# Editing a minibinder against an acetyltransferase

The target was an acetyltransferase from the Terrabacteria group.

Target sequence: MSIVISYTTDIGDLAVDDLAGFFVGWPKPPSAAQHLAVLRGSYRVVIARAEGQVAGFVNMISDGVLTAFIPWLEVRPEYQGQGMGTELMRRIVAEASHLYSIDLTCDESLRPYYERLGMAALTGMGLRNRDACG

Starting binder sequence: DEDEALREALRAALRLAHKRASDPSDGSDATTTFVYVGKDGDTPYTVTARIRQDGNDVTIELTIERN

Structure prediction before any mutation:
């Protein structure tokens, strides 16, 4: 049995159909077209593929000078628990070694995961417009 | 059973390959081979991970064969 996994940063060949089925469990998920637009507008992206199919992604927004934020890290359910999310994070953090800060927000249940990656917990404030998705 | 042992072998192989891929390399292929023995020790698998790095891109090919 063989399986091929790849991690790439070039998204020029991504299409809407490659991105179907992400954001599992969201009450009002972004459309696949919105998803593609988010990736294309990002400072950096890492795409994980399994057998040629997109299996996970992580994106970063940044001023390119001092600060970055990681809004989304997603791994399809069938590939969760196998280290793909951690590899995506390690690779996107490496893309920003020249920046002062890389921040994200997460549910409290994920705090230990990000602490194991070397991140420190901070106080965050959020404002959400859920009608913008869809 | 045998399907469950194969899935466990795949998970172990992916975790090892991801650890190996996080190490810097000069773009040479890296190959590692190990034997995975299932939870009960009954069904050994030979796992080969071939890792190719090309700049910021990485490809991991896993081959899992029952002994």
């Amino acid at each position: 049995m063989s399986i091929v996994i790849s991690y790439t940063t070039d998204i020029g060949d991504l299409a809407v159909d490659d991105l179907a089925g992400f954001f599992v469990g969201w009450p009002k998920p972004p459309s696949a077209a919105q998803h593609l637009a988010v990736l294309r507008g990002s400072y950096r992206v890492v795409i994980a593929r399994a057998e040629g199919q997109v299996a996970g992604f992580v994106n970063m927004i940044s001023d390119g000078v001092l600060t970055a934020f990681i809004p989304w890290l997603e791994v399809r359910p069938e590939y969760q628990g196998q280290g793909m999310g951690t590899e995506l994070m390690r690779r996107i953090v490496a893309e920003a070694s020249h920046l002062y800060s890389i921040d994200l927000t997460c549910d409290e249940s994920l705090r230990p995961y990000y602490e194991r990656l070397g991140m420190a917990a901070l106080t965050g404030m959020g404002l959400r417009n859920r009608d913008a998705c869809g | 059973d045998e399907d469950e042992a194969l899935r466990e072998a795949l998970r172990a192989a992916l975790r090892l390959a991801h650890k190996r891929a996080s190490d810097p390399s000069d773009g040479s292929d890296a190959t590692t081979t190990f034997v995975y023995v299932g939870k009960d020790g009954d069904t050994p698998y030979t796992v080969t991970a071939r890792i190719r790095q090309d700049g910021n891109d990485v490809t991991i090919e896993l081959t899992i064969e029952r002994n």

All structures and binding outcomes here were predicted by computation, and none came from an experiment.

## L14I, S22A, V58A and E61R

Together, L14I, S22A, V58A and E61R made the modelled interaction stronger than that of the starting binder, and this variant became the template for further edits.

In the binder's helix, Ile14 kept leucine's contact with target Gln82 and added target Ile5, while Ala22 only grazed target Arg90, where serine had rested. On the binder's third strand, Ala58 gave up valine's packing against target Tyr7 and Arg91 but kept the backbone hydrogen bond to Tyr7, and Arg61 lay against target Val4 as glutamate had. Elsewhere, binder Gln53 gained a hydrogen bond to target Arg91, and binder Arg15 lost one to the backbone of target Gly81. No single edit could be credited.

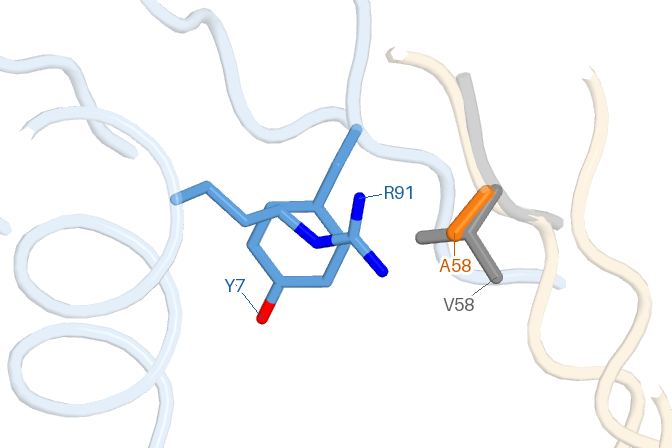
V58A near target Tyr7 and Arg91, with the old side chain gray, the new one orange and target residues blue. The close-ups each come from a single predicted structure, whose polar contacts are dashed; the discussion ignores those that don't recur across predictions.

## I64V

I64V left the modelled interaction about the same, so the template stayed. Both residues formed a backbone hydrogen bond with target Met1, which probably explained why losing one side-chain carbon mattered little.

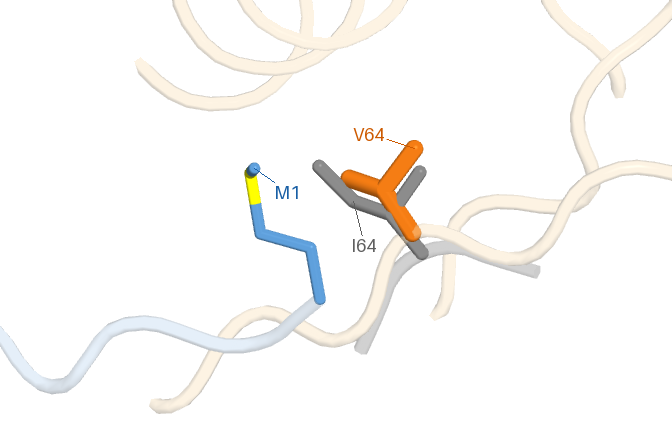
I64V beside target Met1.

## H18Y and I64H

With H18Y and I64H, the modelled interaction became far weaker, and neither edit was kept. No reliable binding pose emerged. Binder His18 had hydrogen-bonded to target Tyr7 and the Gln82 backbone while nestling against Gly83, Met84 and Glu87. A larger tyrosine may not have fitted there, although the new histidine near target Met1 could also have contributed.

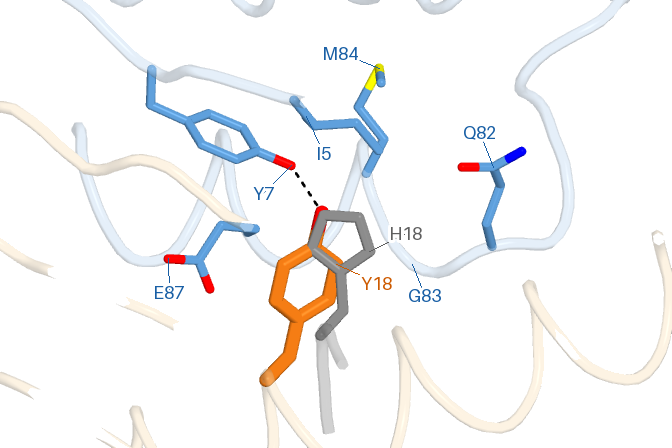
H18Y among target Tyr7, Gln82, Gly83, Met84 and Glu87.

## D57I and R61A

D57I and R61A greatly weakened the modelled interaction and were discarded. In the template, binder Asp57 touched target Thr8 and hydrogen-bonded to the Thr9 backbone, while binder Arg61 met target Val4. Isoleucine's side chain cannot hydrogen-bond, a plausible cause, but the new pose was too uncertain to inspect.

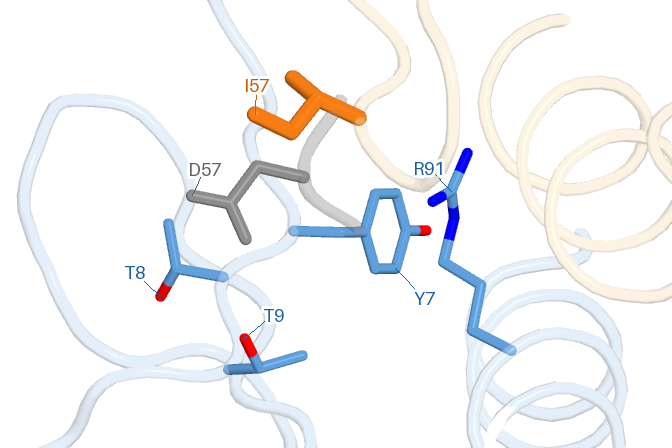
D57I overlaid on the template's pose, near target Thr8 and Thr9.

## N56W

N56W made no real difference to the modelled interaction and was not adopted. This binder loop residue kept its backbone hydrogen bond to target Arg91. Tryptophan lost asparagine's hydrogen bond to target Glu95 but lay against both Glu95 and Ala94, perhaps an even trade.

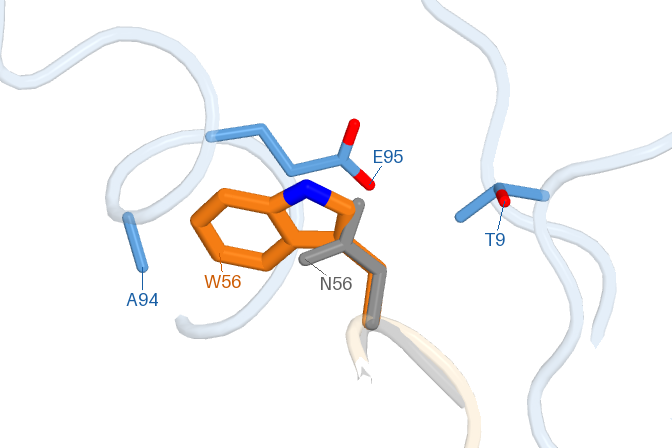
N56W with target Thr9, Ala94 and Glu95.

## D57Y

On its own, D57Y made the modelled interaction far weaker, so aspartate stayed. The binder could no longer be placed with confidence. A small carboxylate is well suited to accepting a backbone hydrogen bond, and a bulky ring probably could not reproduce that fit at target Thr8 and Thr9.

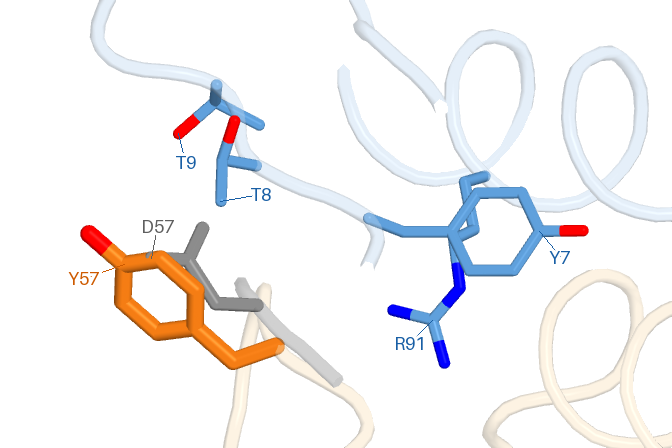
D57Y overlaid on the template's pose, near target Thr8 and Thr9.

## A22I and L62Y

The modelled interaction got weaker with A22I and L62Y, and both were dropped. Binder Tyr62 retained leucine's contacts with target Ile3 and also reached Ile5, while binder Ile22 found no stable partner.

New contacts appeared at target Met1 and Thr9, but binder Ile14 lost target Ile5, and binder His18 lost its hydrogen bond and packing with target Tyr7. Either larger side chain might have displaced the helix.

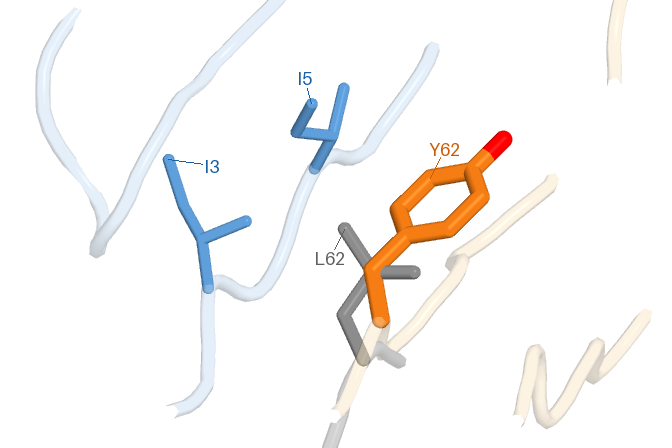
L62Y beside target Ile3 and Ile5.

## N56K, D57I, I60V and R61V

Combining N56K, D57I, I60V and R61V gave a much weaker modelled interaction, leaving the template unchanged. No dependable pose remained. Losing binder Asp57's bond to target Thr9 was a likely factor, but the other edits also altered residues that had met target Glu95, Ile5 and Val4.

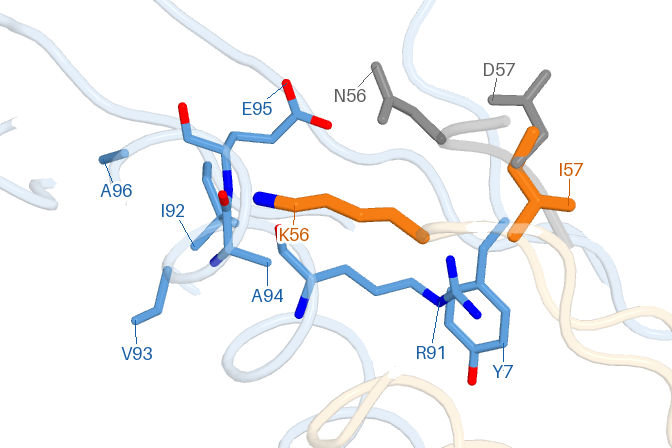
D57I and N56K overlaid on the template's pose, near target Tyr7, Arg91 and Glu95.

## N56K and R61T

After N56K and R61T, the modelled interaction was essentially unchanged, and the pair was set aside. Binder Lys56 replaced asparagine's hydrogen bond to target Glu95 with a salt bridge, but sat near the positive target Arg44. Binder Thr61 only brushed target Val4, where arginine had packed. These gains and losses may have cancelled.

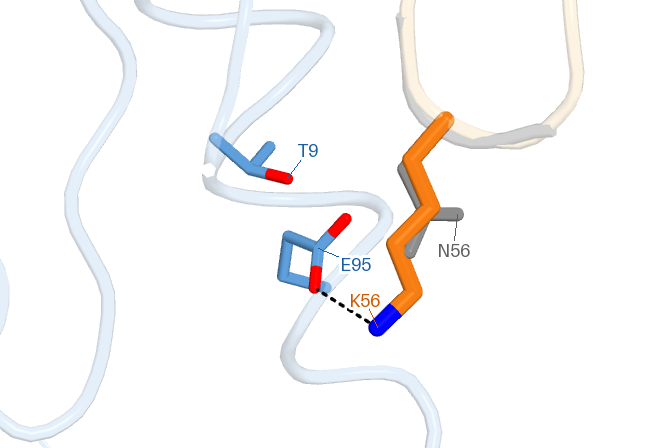
N56K with target Thr9 and Glu95.

## N56K and L62I

N56K and L62I strengthened the modelled interaction, and both entered the template. Binder Lys56 again formed a salt bridge with target Glu95 near Arg44. Binder Ile62 kept leucine's backbone bond and packing with target Ile3.

Beta-branched residues favor strands, so isoleucine may have steadied the pairing. Alternatively, lysine may have offered a benefit that R61T had masked. Neither edit was tested alone.

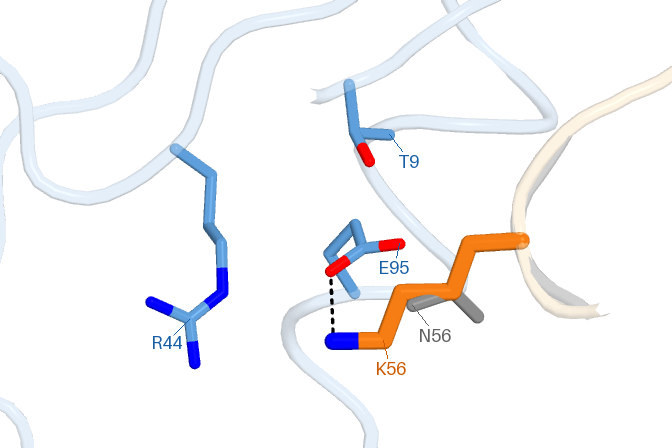
N56K with target Thr9, Arg44 and Glu95.

## L6E and R7E

The modelled interaction held steady with L6E and R7E, which were not carried forward. Binder Glu6 touched target Met1 as leucine had, and binder position 7 had no lasting contact before or after. Binder Ile14 picked up target Ile3 without evident benefit.

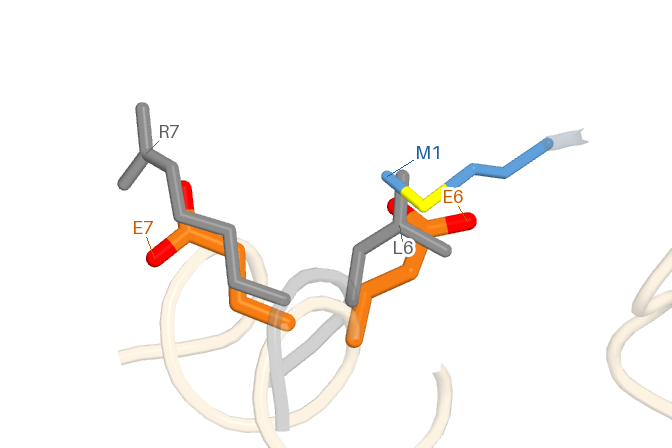
L6E and R7E near target Met1.

## R52K

R52K had no appreciable effect on the modelled interaction, and the template kept arginine. Neither residue, on the binder's second strand, steadily engaged the target, and the swap preserved the positive charge.

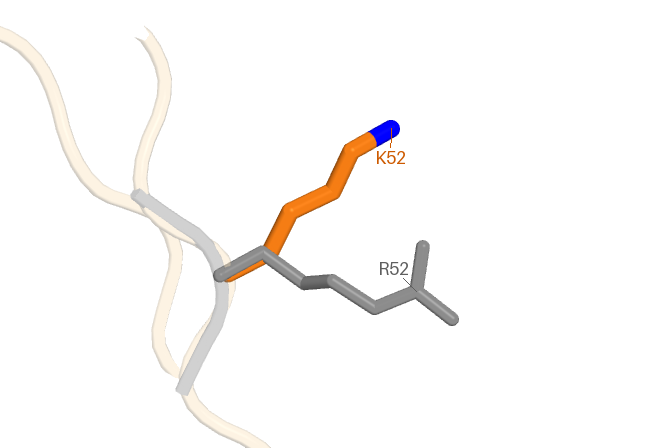
R52K, with no target residue close enough to draw.

## K56R, D57Y, R61H and I62V

K56R, D57Y, R61H and I62V sharply weakened the modelled interaction and were rejected. Without a trustworthy pose, the former contacts with target Glu95, Thr9, Val4 and Ile3 could not be followed. D57Y alone had already been very damaging, so it may have sufficed here.

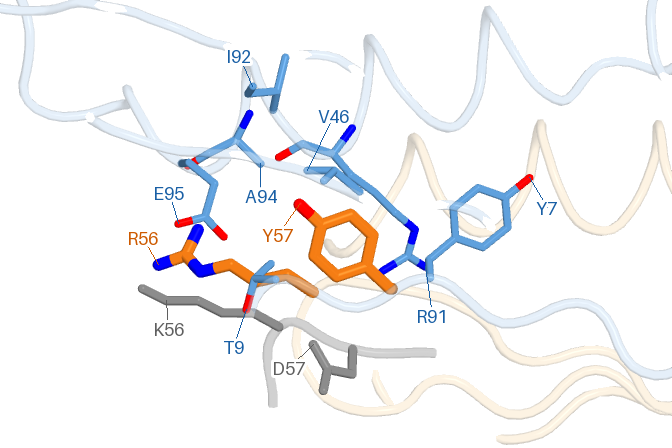
D57Y and K56R overlaid on the template's pose, near target Thr9, Arg91 and Glu95.

## D57T and R61P

D57T with R61P produced a far weaker modelled interaction, and the template stood. The pose was unresolved. Threonine may have failed to replace aspartate's bond to target Thr9, while proline, which lacks a backbone NH, could have distorted the binder strand beside target Val4.

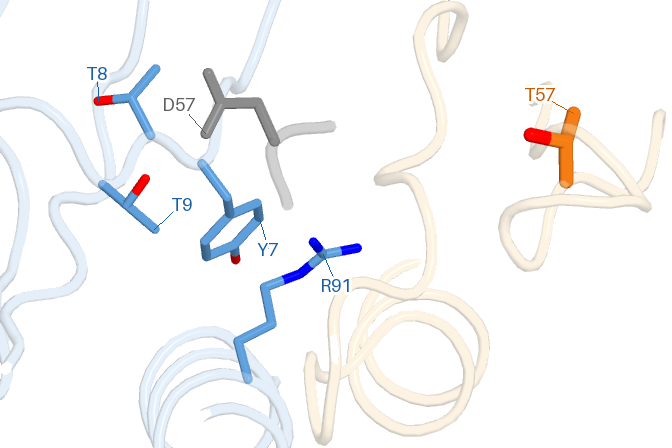
D57T overlaid on the template's pose, near target Thr8 and Thr9.

## R11L and K56Y

R11L and K56Y weakened the modelled interaction and were not retained. Binder Leu11 still touched target Gln82. Binder Tyr56 kept the backbone bond to target Arg91 and contact with Glu95, but lost the salt bridge. That loss may have mattered, though uncharged asparagine and tryptophan had been tolerated there; leucine might also have suited the polar Gln82 less well.

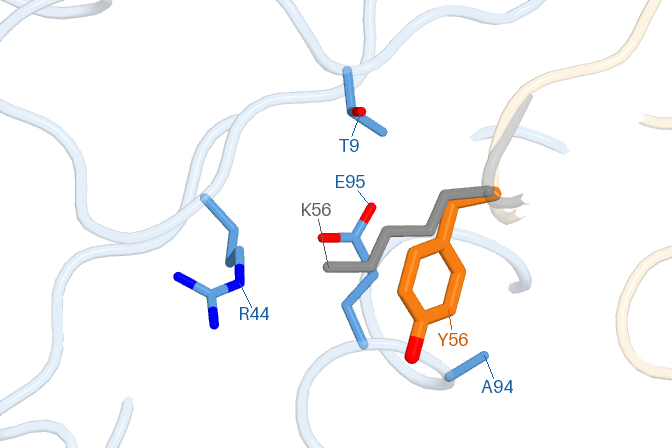
K56Y near target Arg44, Ala94 and Glu95.

## L6V, R15E, Q53H and I64K

The variant carrying L6V, R15E, Q53H and I64K had a much weaker modelled interaction and went no further. It gave no convincing pose. Previously, binder Leu6 and Ile64 had met target Met1, binder Arg15 had touched target Gln82, and binder Gln53 had hydrogen-bonded to target Arg91. With all these sites changed, the cause could not be isolated.

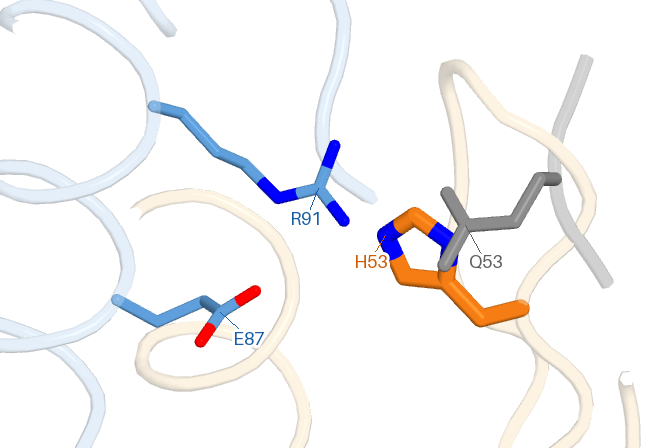
Q53H overlaid on the template's pose, near target Glu87 and Arg91.

## R11P, Q53R, K56Y and D57A

R11P, Q53R, K56Y and D57A left the modelled interaction weaker, so none was adopted. Binder Arg53 exchanged a hydrogen bond to target Arg91 for a close approach of like charges. Binder Tyr56 lost the salt bridge to target Glu95, and binder Ala57 lost target Thr8 and Thr9. Binder Pro11 still touched target Gln82 but may have strained the helix.

Added contacts with target Met1, Ser2 and Ile3 did not compensate. A pose survived without Asp57, possibly because alanine was easier to accommodate than larger replacements.

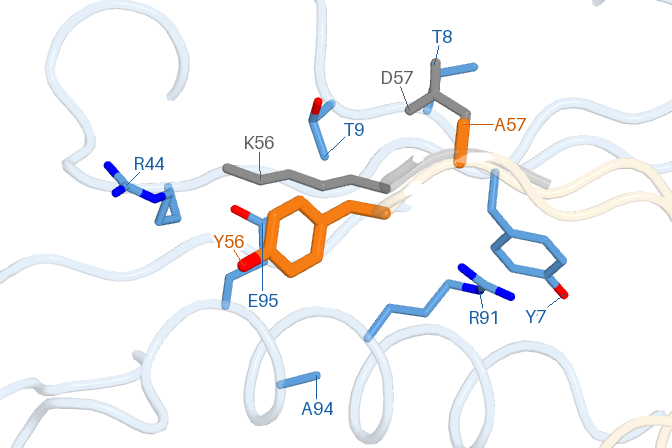
K56Y and D57A near target Thr8, Thr9, Arg91 and Glu95.

## D57M, I60F, R61N and T63V

With D57M, I60F, R61N and T63V, the modelled interaction grew far weaker, and the template was retained. All lay on the binder strand that had paired with the target, and no credible pose remained. Removing Asp57's bond to target Thr9 was again suspect, though phenylalanine might also have crowded target Ile5.

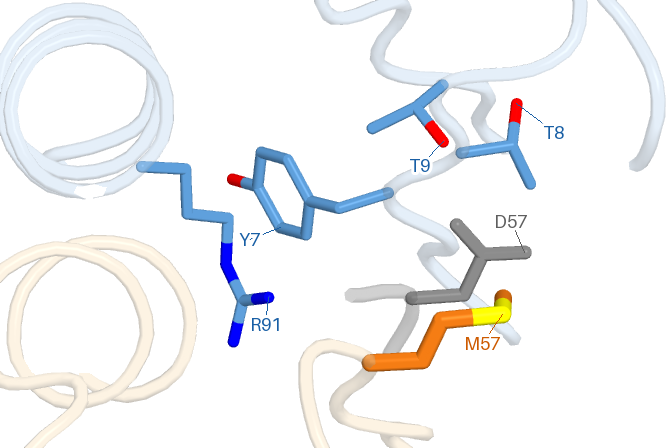
D57M overlaid on the template's pose, near target Thr8 and Thr9.

## D40S

D40S made the modelled interaction far stronger and joined the template. Neither aspartate nor serine at this site on the binder's first strand had a persistent target contact. Elsewhere, binder Arg7 gained contact with target Met1, and binder Ile14 with target Ile3. An indirect effect on fold or charge was possible, but the contacts did not explain so large a gain.

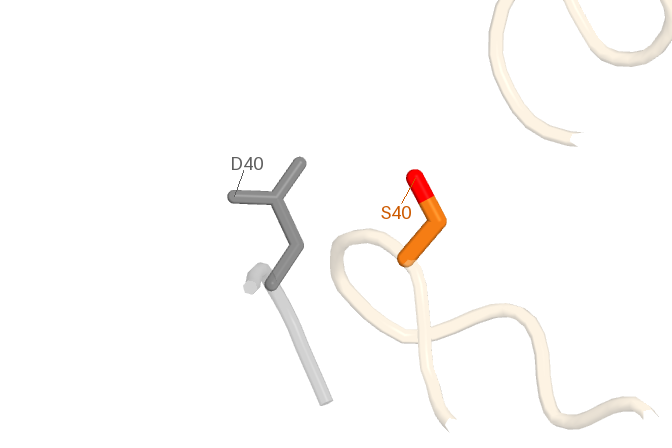
D40S with the old binder overlaid on the new pose and no target residue close enough to draw.

## The final design and what the target favored

The best design carried L14I, S22A, D40S, N56K, V58A, E61R and L62I, and its modelled interaction was far stronger than the starting binder's.

Final sequence: DEDEALREALRAAIRLAHKRAADPSDGSDATTTFVYVGKSGDTPYTVTARIRQDGKDATIRITIERN

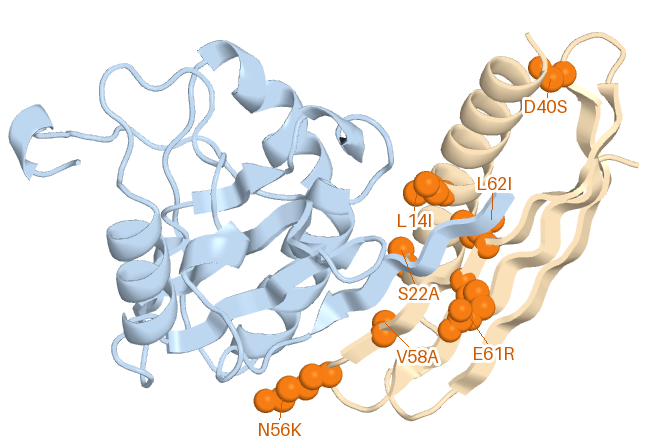
The final complex, with the target pale blue, the binder pale orange and side chains changed from the start as orange spheres.

The predictions favored a binder strand whose residues 58, 60, 62 and 64 paired through the backbone with target Tyr7, Ile5, Ile3 and Met1. Small or medium aliphatic side chains suited these positions. Alongside, the binder's helix placed hydrophobic Leu10 and Ile14 against target Ile3 and its neighbors, with His18 hydrogen-bonding to target Tyr7 and Gln82.

At the polar end, the preferred binder had aspartate at 57 for the target Thr9 backbone, neutral glutamine at 53 for target Arg91, and lysine at the more tolerant position 56 for target Glu95. Outside the direct contacts, serine was much preferred to aspartate at binder position 40.

The clearest thing to avoid was replacing binder Asp57, especially with something bulky. Combined edits also argued, less firmly, against tyrosine at binder positions 18 or 62, a positive charge at 53, and proline in the contacting helix or strand.